Interviewer: The target is demethylmenaquinone methyltransferase from Bosea: MMPKDPAAEIKPATTLELCAMFGPYARVLPPLFDYTAAKTFVGPASILKVSGGRERLNLALLKHCADHVVIIDGRHLAPFGIVGPTEVASAVTGKCRALLVFGSVFDVGKLAKEKILPVHALDNGPHVLRDEGGKVEAAYLDCAAGLITHDFYITGDADGIVAVRQEQMQAHFPVR

The starting antibody Fv has a heavy chain (HC) and a light chain (LC), each numbered sequentially: VH: QVQLQESGPGLVKPSQTLSLTCSFSGFSSTKGYYALGWIRQPSGKGLEWLAYIDTEGYPLYNPSLKSRLTISKDTSKNQVSLKITSVTAADTAVYFCARRGSLYIDYWGQGTLVTVSS VL: DIQMTQSTSSLSASVGDRVTITCRASQRINSYLAWYQQKPGKAVKLLIYYADDLESGVPSRFSGSGSGTDYTLTISSLQQEDFATYFCQQNYRSPYTFGQGTKLEIK

Here is the predicted structure of the unmutated complex.
Amino acid sequence: MMPKDPAAEIKPATTLELCAMFGPYARVLPPLFDYTAAKTFVGPASILKVSGGRERLNLALLKHCADHVVIIDGRHLAPFGIVGPTEVASAVTGKCRALLVFGSVFDVGKLAKEKILPVHALDNGPHVLRDEGGKVEAAYLDCAAGLITHDFYITGDADGIVAVRQEQMQAHFPVR
Amino acid sequence: QVQLQESGPGLVKPSQTLSLTCSFSGFSSTKGYYALGWIRQPSGKGLEWLAYIDTEGYPLYNPSLKSRLTISKDTSKNQVSLKITSVTAADTAVYFCARRGSLYIDYWGQGTLVTVSS
Amino acid sequence: DIQMTQSTSSLSASVGDRVTITCRASQRINSYLAWYQQKPGKAVKLLIYYADDLESGVPSRFSGSGSGTDYTLTISSLQQEDFATYFCQQNYRSPYTFGQGTKLEIK
């Protein structure tokens, strides 16, 4: 039978193995702090740029990001936290595989109790972005690892977070 | 101000190489979030994505045609080019230059017709 | 490859009608879907991206909806200038495939 779902193409590999295997095509993302009890993740990337408020982010996490590692770019919103317990609940309900927040998270005592969803972020603090309104745009992430797009697979473990283009992953790890 | 203008041969004989050029202008200031590429449409038929080349120079090809396609860009001339080898009548189409944002093609050229005929 | 199916190849309607055009993916595309309008002699125009986001300058009578595999373009009150061919494209995974198109004709 032909594979029906691109997200089902995930092969178990560590970040160390991916770097050894793909060399310069394995892109190591900037370090992020780990905020939940969930440890490892792998999946295709979904990249969202957030502004204005958290309502549209919650809707996108519920509707558009199933079985993806979601990269949330809110660096321009510092010091305001863009992900807290509500956003994590939306992402769990929406079946996201992880949240990688290029920005701040909040209510970290509650985040630490989360056992299903890995959440990584640049930092945390008590300033919270308003919950009403906002805008979410599909985006690229322009970071120290280069331009990361939704055409990448993202793998995370205790050694870090690695992005490899889906085309390169599929050439090396064929889908059943 | 964004302009994409295709230039192609009009008529190509079977088994030859089809070469297309797109001259672009008006968007170097939008940097970092686009790819340039080619879409084709046979007469009365659907659209087919052929290739993109991104701002890092990484090419992506339609796998069904990859062995016959080459995309390249010339930054000094503001051009992106596509070559299709070993053409047949099935390659007769209108060829569009396109700019792809993160999830969508936000600018299309007017298209240029290429006919493959002996 | 992800196949995009627009089951209706042509559709007749009158000015003022509500029109719905459907697009189905052979596997989920997580809302990585755009809608385009094609008219003879004019550049192809983007209408909707990310399944339901309206492109700047596109009239509000156009809307998109759907998730997973099933997506819809709606024109709430058809205008004379809306008679065109409409096609969807998934941008989720290479190859970035298009639907076959739906030609909207005046009744």

Designer: However plausible, the structures and binding effects here are all predictions, not measurements.

Interviewer: The first trial is HC Y58→V, in CDR-H2. What happens?

Designer: It is predicted to be severely damaging. The tyrosine lies against target R165 and hydrogen-bonds to target E167. Valine is probably too short to do either, though the mutant yields no reliable structure to confirm that.

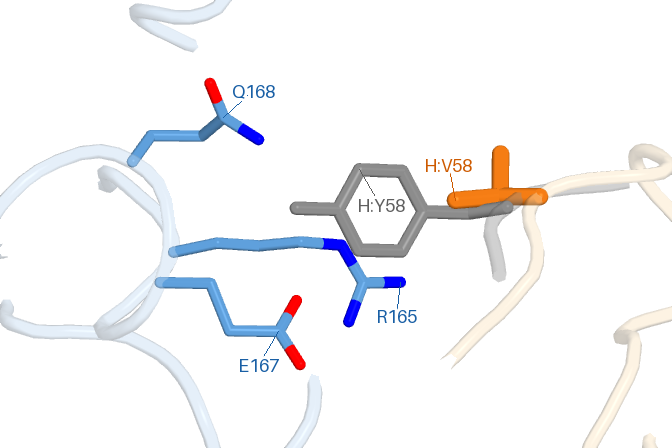
HC Y58→V, with the old side chain in gray, the new one in orange, and target R165, E167 and Q168 in blue. Dashes in these pictures mark polar contacts in a single prediction; the text counts only contacts that most of the models share.

Interviewer: What about HC D54→Y, in the same loop?

Designer: That is also predicted to be very damaging. The aspartate forms a salt bridge with target R165. The mutant's binding arrangement is uncertain, but a large neutral ring presumably cannot replace that negative charge.

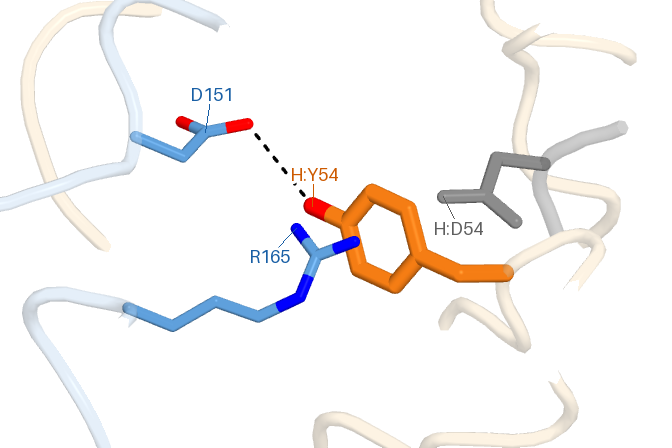
HC D54→Y with target D151 and R165.

Interviewer: How does LC S31→Y, in CDR-L1, fare?

Designer: The prediction is that it is highly damaging. Serine sits against target H64 and hydrogen-bonds to it. Tyrosine may be too big for such a close fit, although it cannot be placed with confidence.

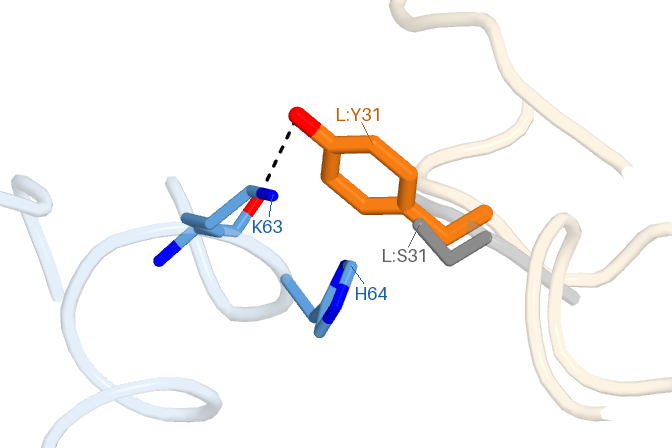
LC S31→Y with target K63 and H64.

Interviewer: And LC D52→Y, in CDR-L2?

Designer: It is predicted to be damaging, though less so. The aspartate pairs with target K63. Without a dependable model of the mutant, the effect of added bulk cannot be separated from that of lost charge.

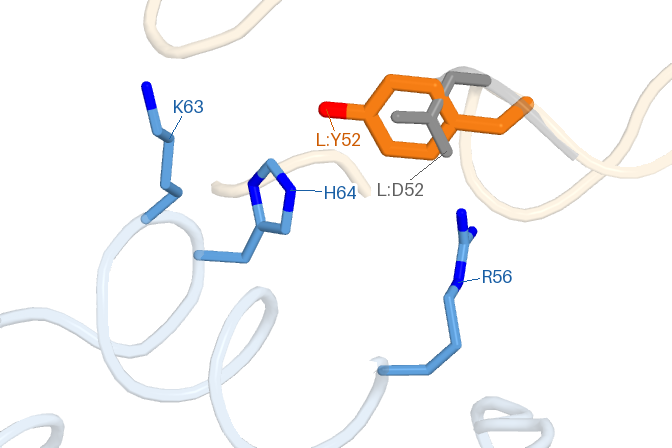
LC D52→Y with target R56, K63 and H64.

Interviewer: What does HC Y33→F do in CDR-H1?

Designer: This mutation is predicted to be severely damaging. The tyrosine rests against target Y140, and phenylalanine keeps the ring, yet no convincing complex emerges. The hydroxyl seems to matter, for reasons the contacts don't reveal.

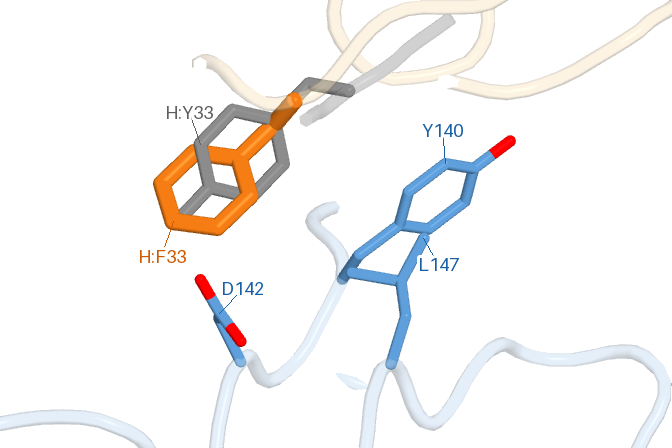
HC Y33→F with target Y140, D142 and L147.

Interviewer: Back in CDR-H2, what about HC Y58→F?

Designer: It is predicted to be damaging, but less than valine. Its placement is unresolved. The ring could plausibly still cover target R165, but it lacks the hydroxyl that bonds to target E167.

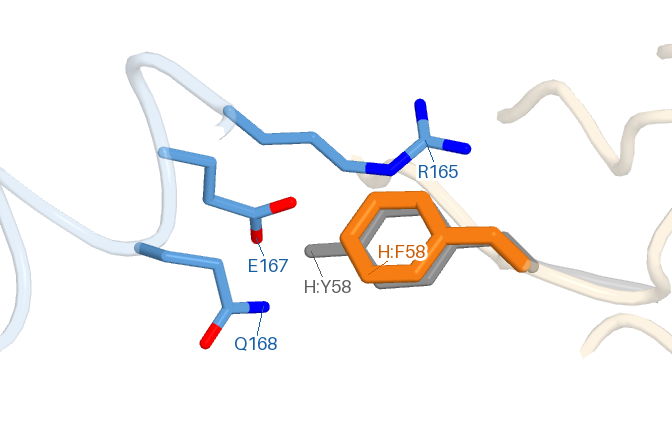
HC Y58→F with target R165, E167 and Q168.

Interviewer: And a polar side chain there, HC Y58→Q?

Designer: That too is predicted to be damaging, again without a trustworthy structure. Glutamine can form hydrogen bonds but has no ring. The three replacements suggest that target R165 and E167 are best served by tyrosine's flat face and hydroxyl together. The starting design remains the running best.

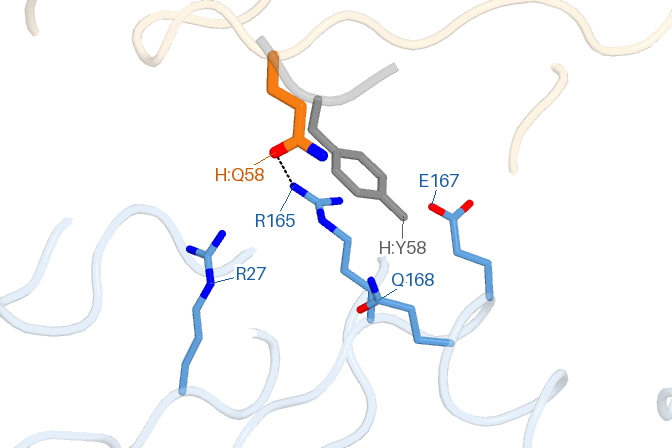
HC Y58→Q with target R27, R165, E167 and Q168.

Interviewer: The next trial is HC L103→V, in CDR-H3. How does it compare?

Designer: It is predicted to be strongly advantageous, and it becomes the running best. Valine touches target A138 and H150, just as leucine does. The shorter, branched side chain may fit more easily, but the contacts alone don't explain the gain. The salt bridge from LC D52 to target K63 disappears, so that pairing looks dispensable.

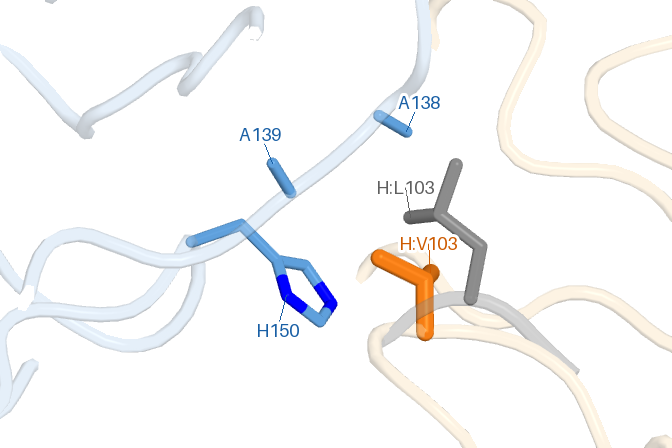
HC L103→V with target A138, A139 and H150.

Interviewer: What about its neighbor, with HC Y104→E?

Designer: That is predicted to be tolerated, with essentially no change. The tyrosine only grazes target A138, and glutamate makes no lasting contact, so little seems to be lost or gained. The running best keeps the tyrosine.

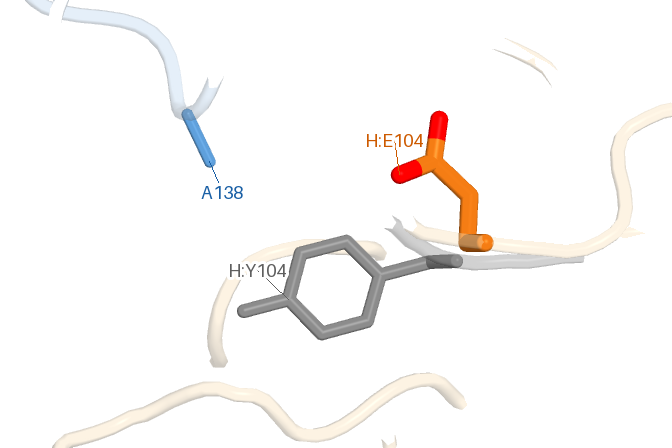
HC Y104→E with target A138.

Interviewer: How does LC Y92→F, in CDR-L3, turn out?

Designer: It is predicted to be very damaging. In the running best, this tyrosine hydrogen-bonds to target D5 and leans on target P6 and H68. Phenylalanine keeps only the H68 contact. LC R28, Y50 and R93 also lose contacts with target D5, L48 and K4, respectively.

LC Y32 now reaches target H68 and LC D52 regains target K63, but these do not compensate. The hydroxyl may help seat the light chain against the target's N-terminal stretch.

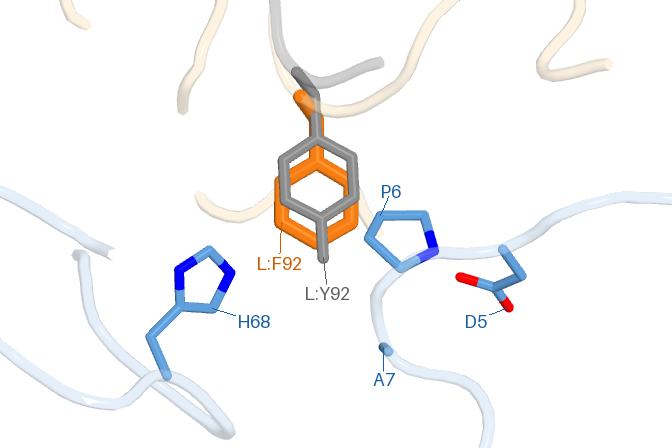
LC Y92→F with target D5, P6, A7 and H68.

Interviewer: What comes of HC Y34→V, in CDR-H1?

Designer: This one is predicted to be advantageous, and it joins HC V103 in the running best. Neither residue holds a steady contact with the target, so the effect is probably indirect, perhaps through the seating of nearby loops. HC T55 gains contact with target L147, and HC R100 a hydrogen bond to target H150. Meanwhile, LC R28 and Y92 lose their bonds to target D5, suggesting that those bonds are not essential in themselves.

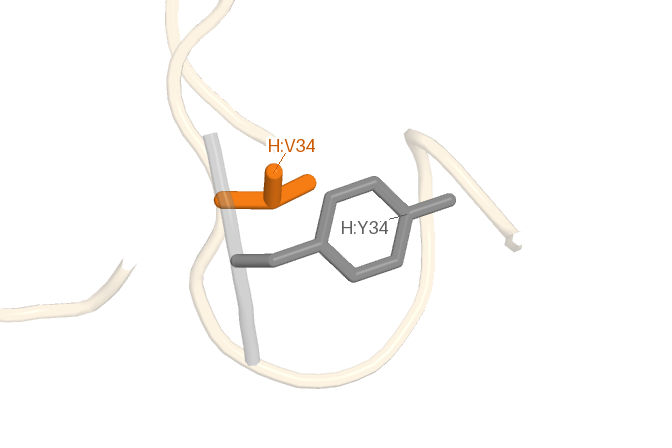
HC Y34→V, with no target residue near enough to be drawn.

Interviewer: On that background, what does HC Y104→E do?

Designer: Here it is predicted to be advantageous, and it is carried forward. Neither side chain engages the target consistently, and HC R100 and V103 both lose contacts with target H150, so the contacts leave the improvement unexplained. The same mutation makes no difference with HC Y34 present, which shows that its value can depend on the surrounding sequence.

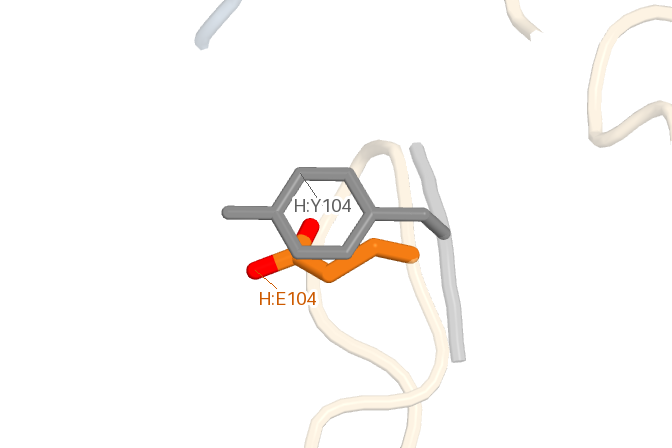
HC Y104→E, with no target residue near enough to be drawn.

Interviewer: And HC Y58→Q on this running best?

Designer: Once more it is predicted to be damaging. Glutamine still lies against target R165, but tyrosine's hydrogen bond to target E167 is gone, as is the salt bridge from framework residue HC K66 to that glutamate. Tyrosine may hold E167 where the lysine can reach it.

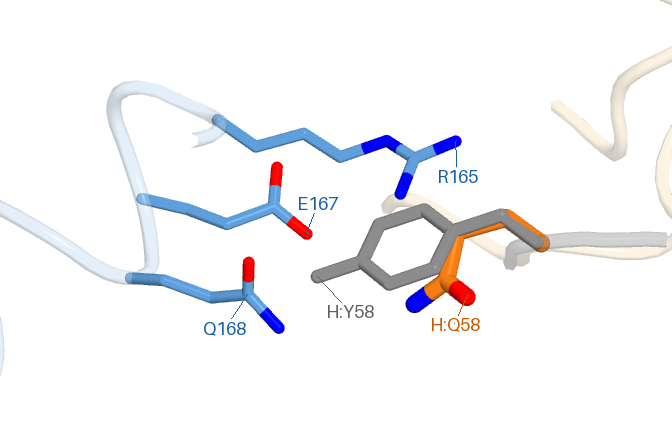
HC Y58→Q with target R165, E167 and Q168.

Interviewer: What about HC S102→L, in CDR-H3?

Designer: The mutation is predicted to be highly damaging. Serine touches target Y140, and its backbone hydrogen-bonds to target H150. Leucine spreads across target A139, Y140 and T149 but loses that bond. HC Y33 also loses its backbone bond to target Y140, and HC V103 its contact with target A138. The extra bulk probably displaces the loops.

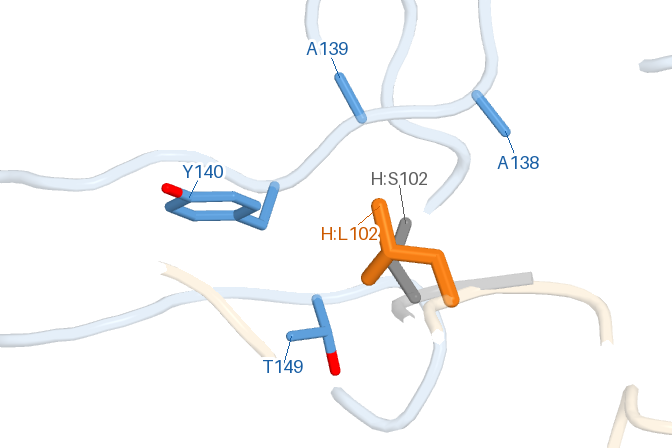
HC S102→L with target A138, A139, Y140 and T149.

Interviewer: And LC Y32→M, in CDR-L1?

Designer: It is predicted to be severely damaging, although both side chains lie against target H150. Contacts in CDR-H3 shift: HC S102 trades target Y140 for A139, and HC V103 regains target H150. A rigid ring may support that histidine better than flexible methionine does, but the contacts don't account for so large a loss.

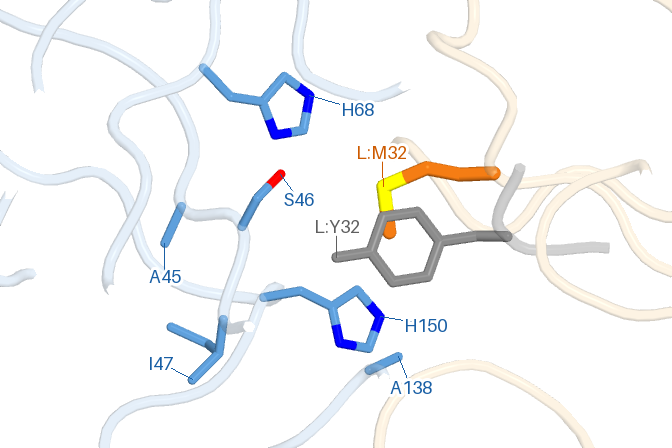
LC Y32→M with target A45, S46, I47, H68, A138 and H150.

Interviewer: Which design comes out best overall?

Designer: The one combining HC Y34→V, L103→V and Y104→E. It is predicted to bind far better than the start, and its interface is modelled with confidence.

Its sequence is: VH: QVQLQESGPGLVKPSQTLSLTCSFSGFSSTKGYVALGWIRQPSGKGLEWLAYIDTEGYPLYNPSLKSRLTISKDTSKNQVSLKITSVTAADTAVYFCARRGSVEIDYWGQGTLVTVSS VL: DIQMTQSTSSLSASVGDRVTITCRASQRINSYLAWYQQKPGKAVKLLIYYADDLESGVPSRFSGSGSGTDYTLTISSLQQEDFATYFCQQNYRSPYTFGQGTKLEIK

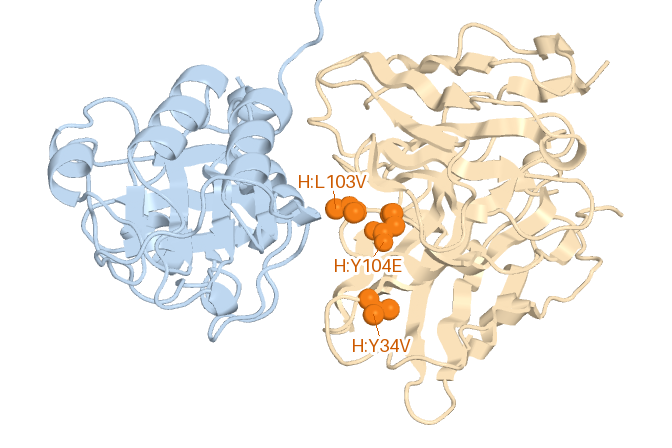
The whole final complex, with the target in pale blue, the binder in pale orange, and side chains that differ from the start as orange spheres.

Interviewer: What does this target want from a binder?

Designer: The predictions favor acidic side chains facing the target's arginines, with HC D54 and E56 at R165 and E56 also at R27. Beside them, they favor tyrosine at HC 58, spanning target R165 and E167. The best model also pairs HC K66 and R100 with target E167 and D151, and LC R28 with target D5 and D67, although no trial changes those binder residues or HC E56.

Tyrosine is likewise preferred at HC 33 against target Y140, at LC 32 against target H150, and at LC 92 against target P6 and H68. Compact side chains suit the close contacts: serine at LC 31 by target H64, serine at HC 102 by target Y140, and valine at HC 103 by target A138. Away from direct contact, the predictions favor valine at HC 34 and, alongside it, glutamate at HC 104.

They disfavor bulky replacements for those two serines, tyrosine in place of HC D54 or LC D52, and swapping out the four tyrosines just named. At HC 33, HC 58 and LC 92, losing just the hydroxyl is predicted to weaken binding.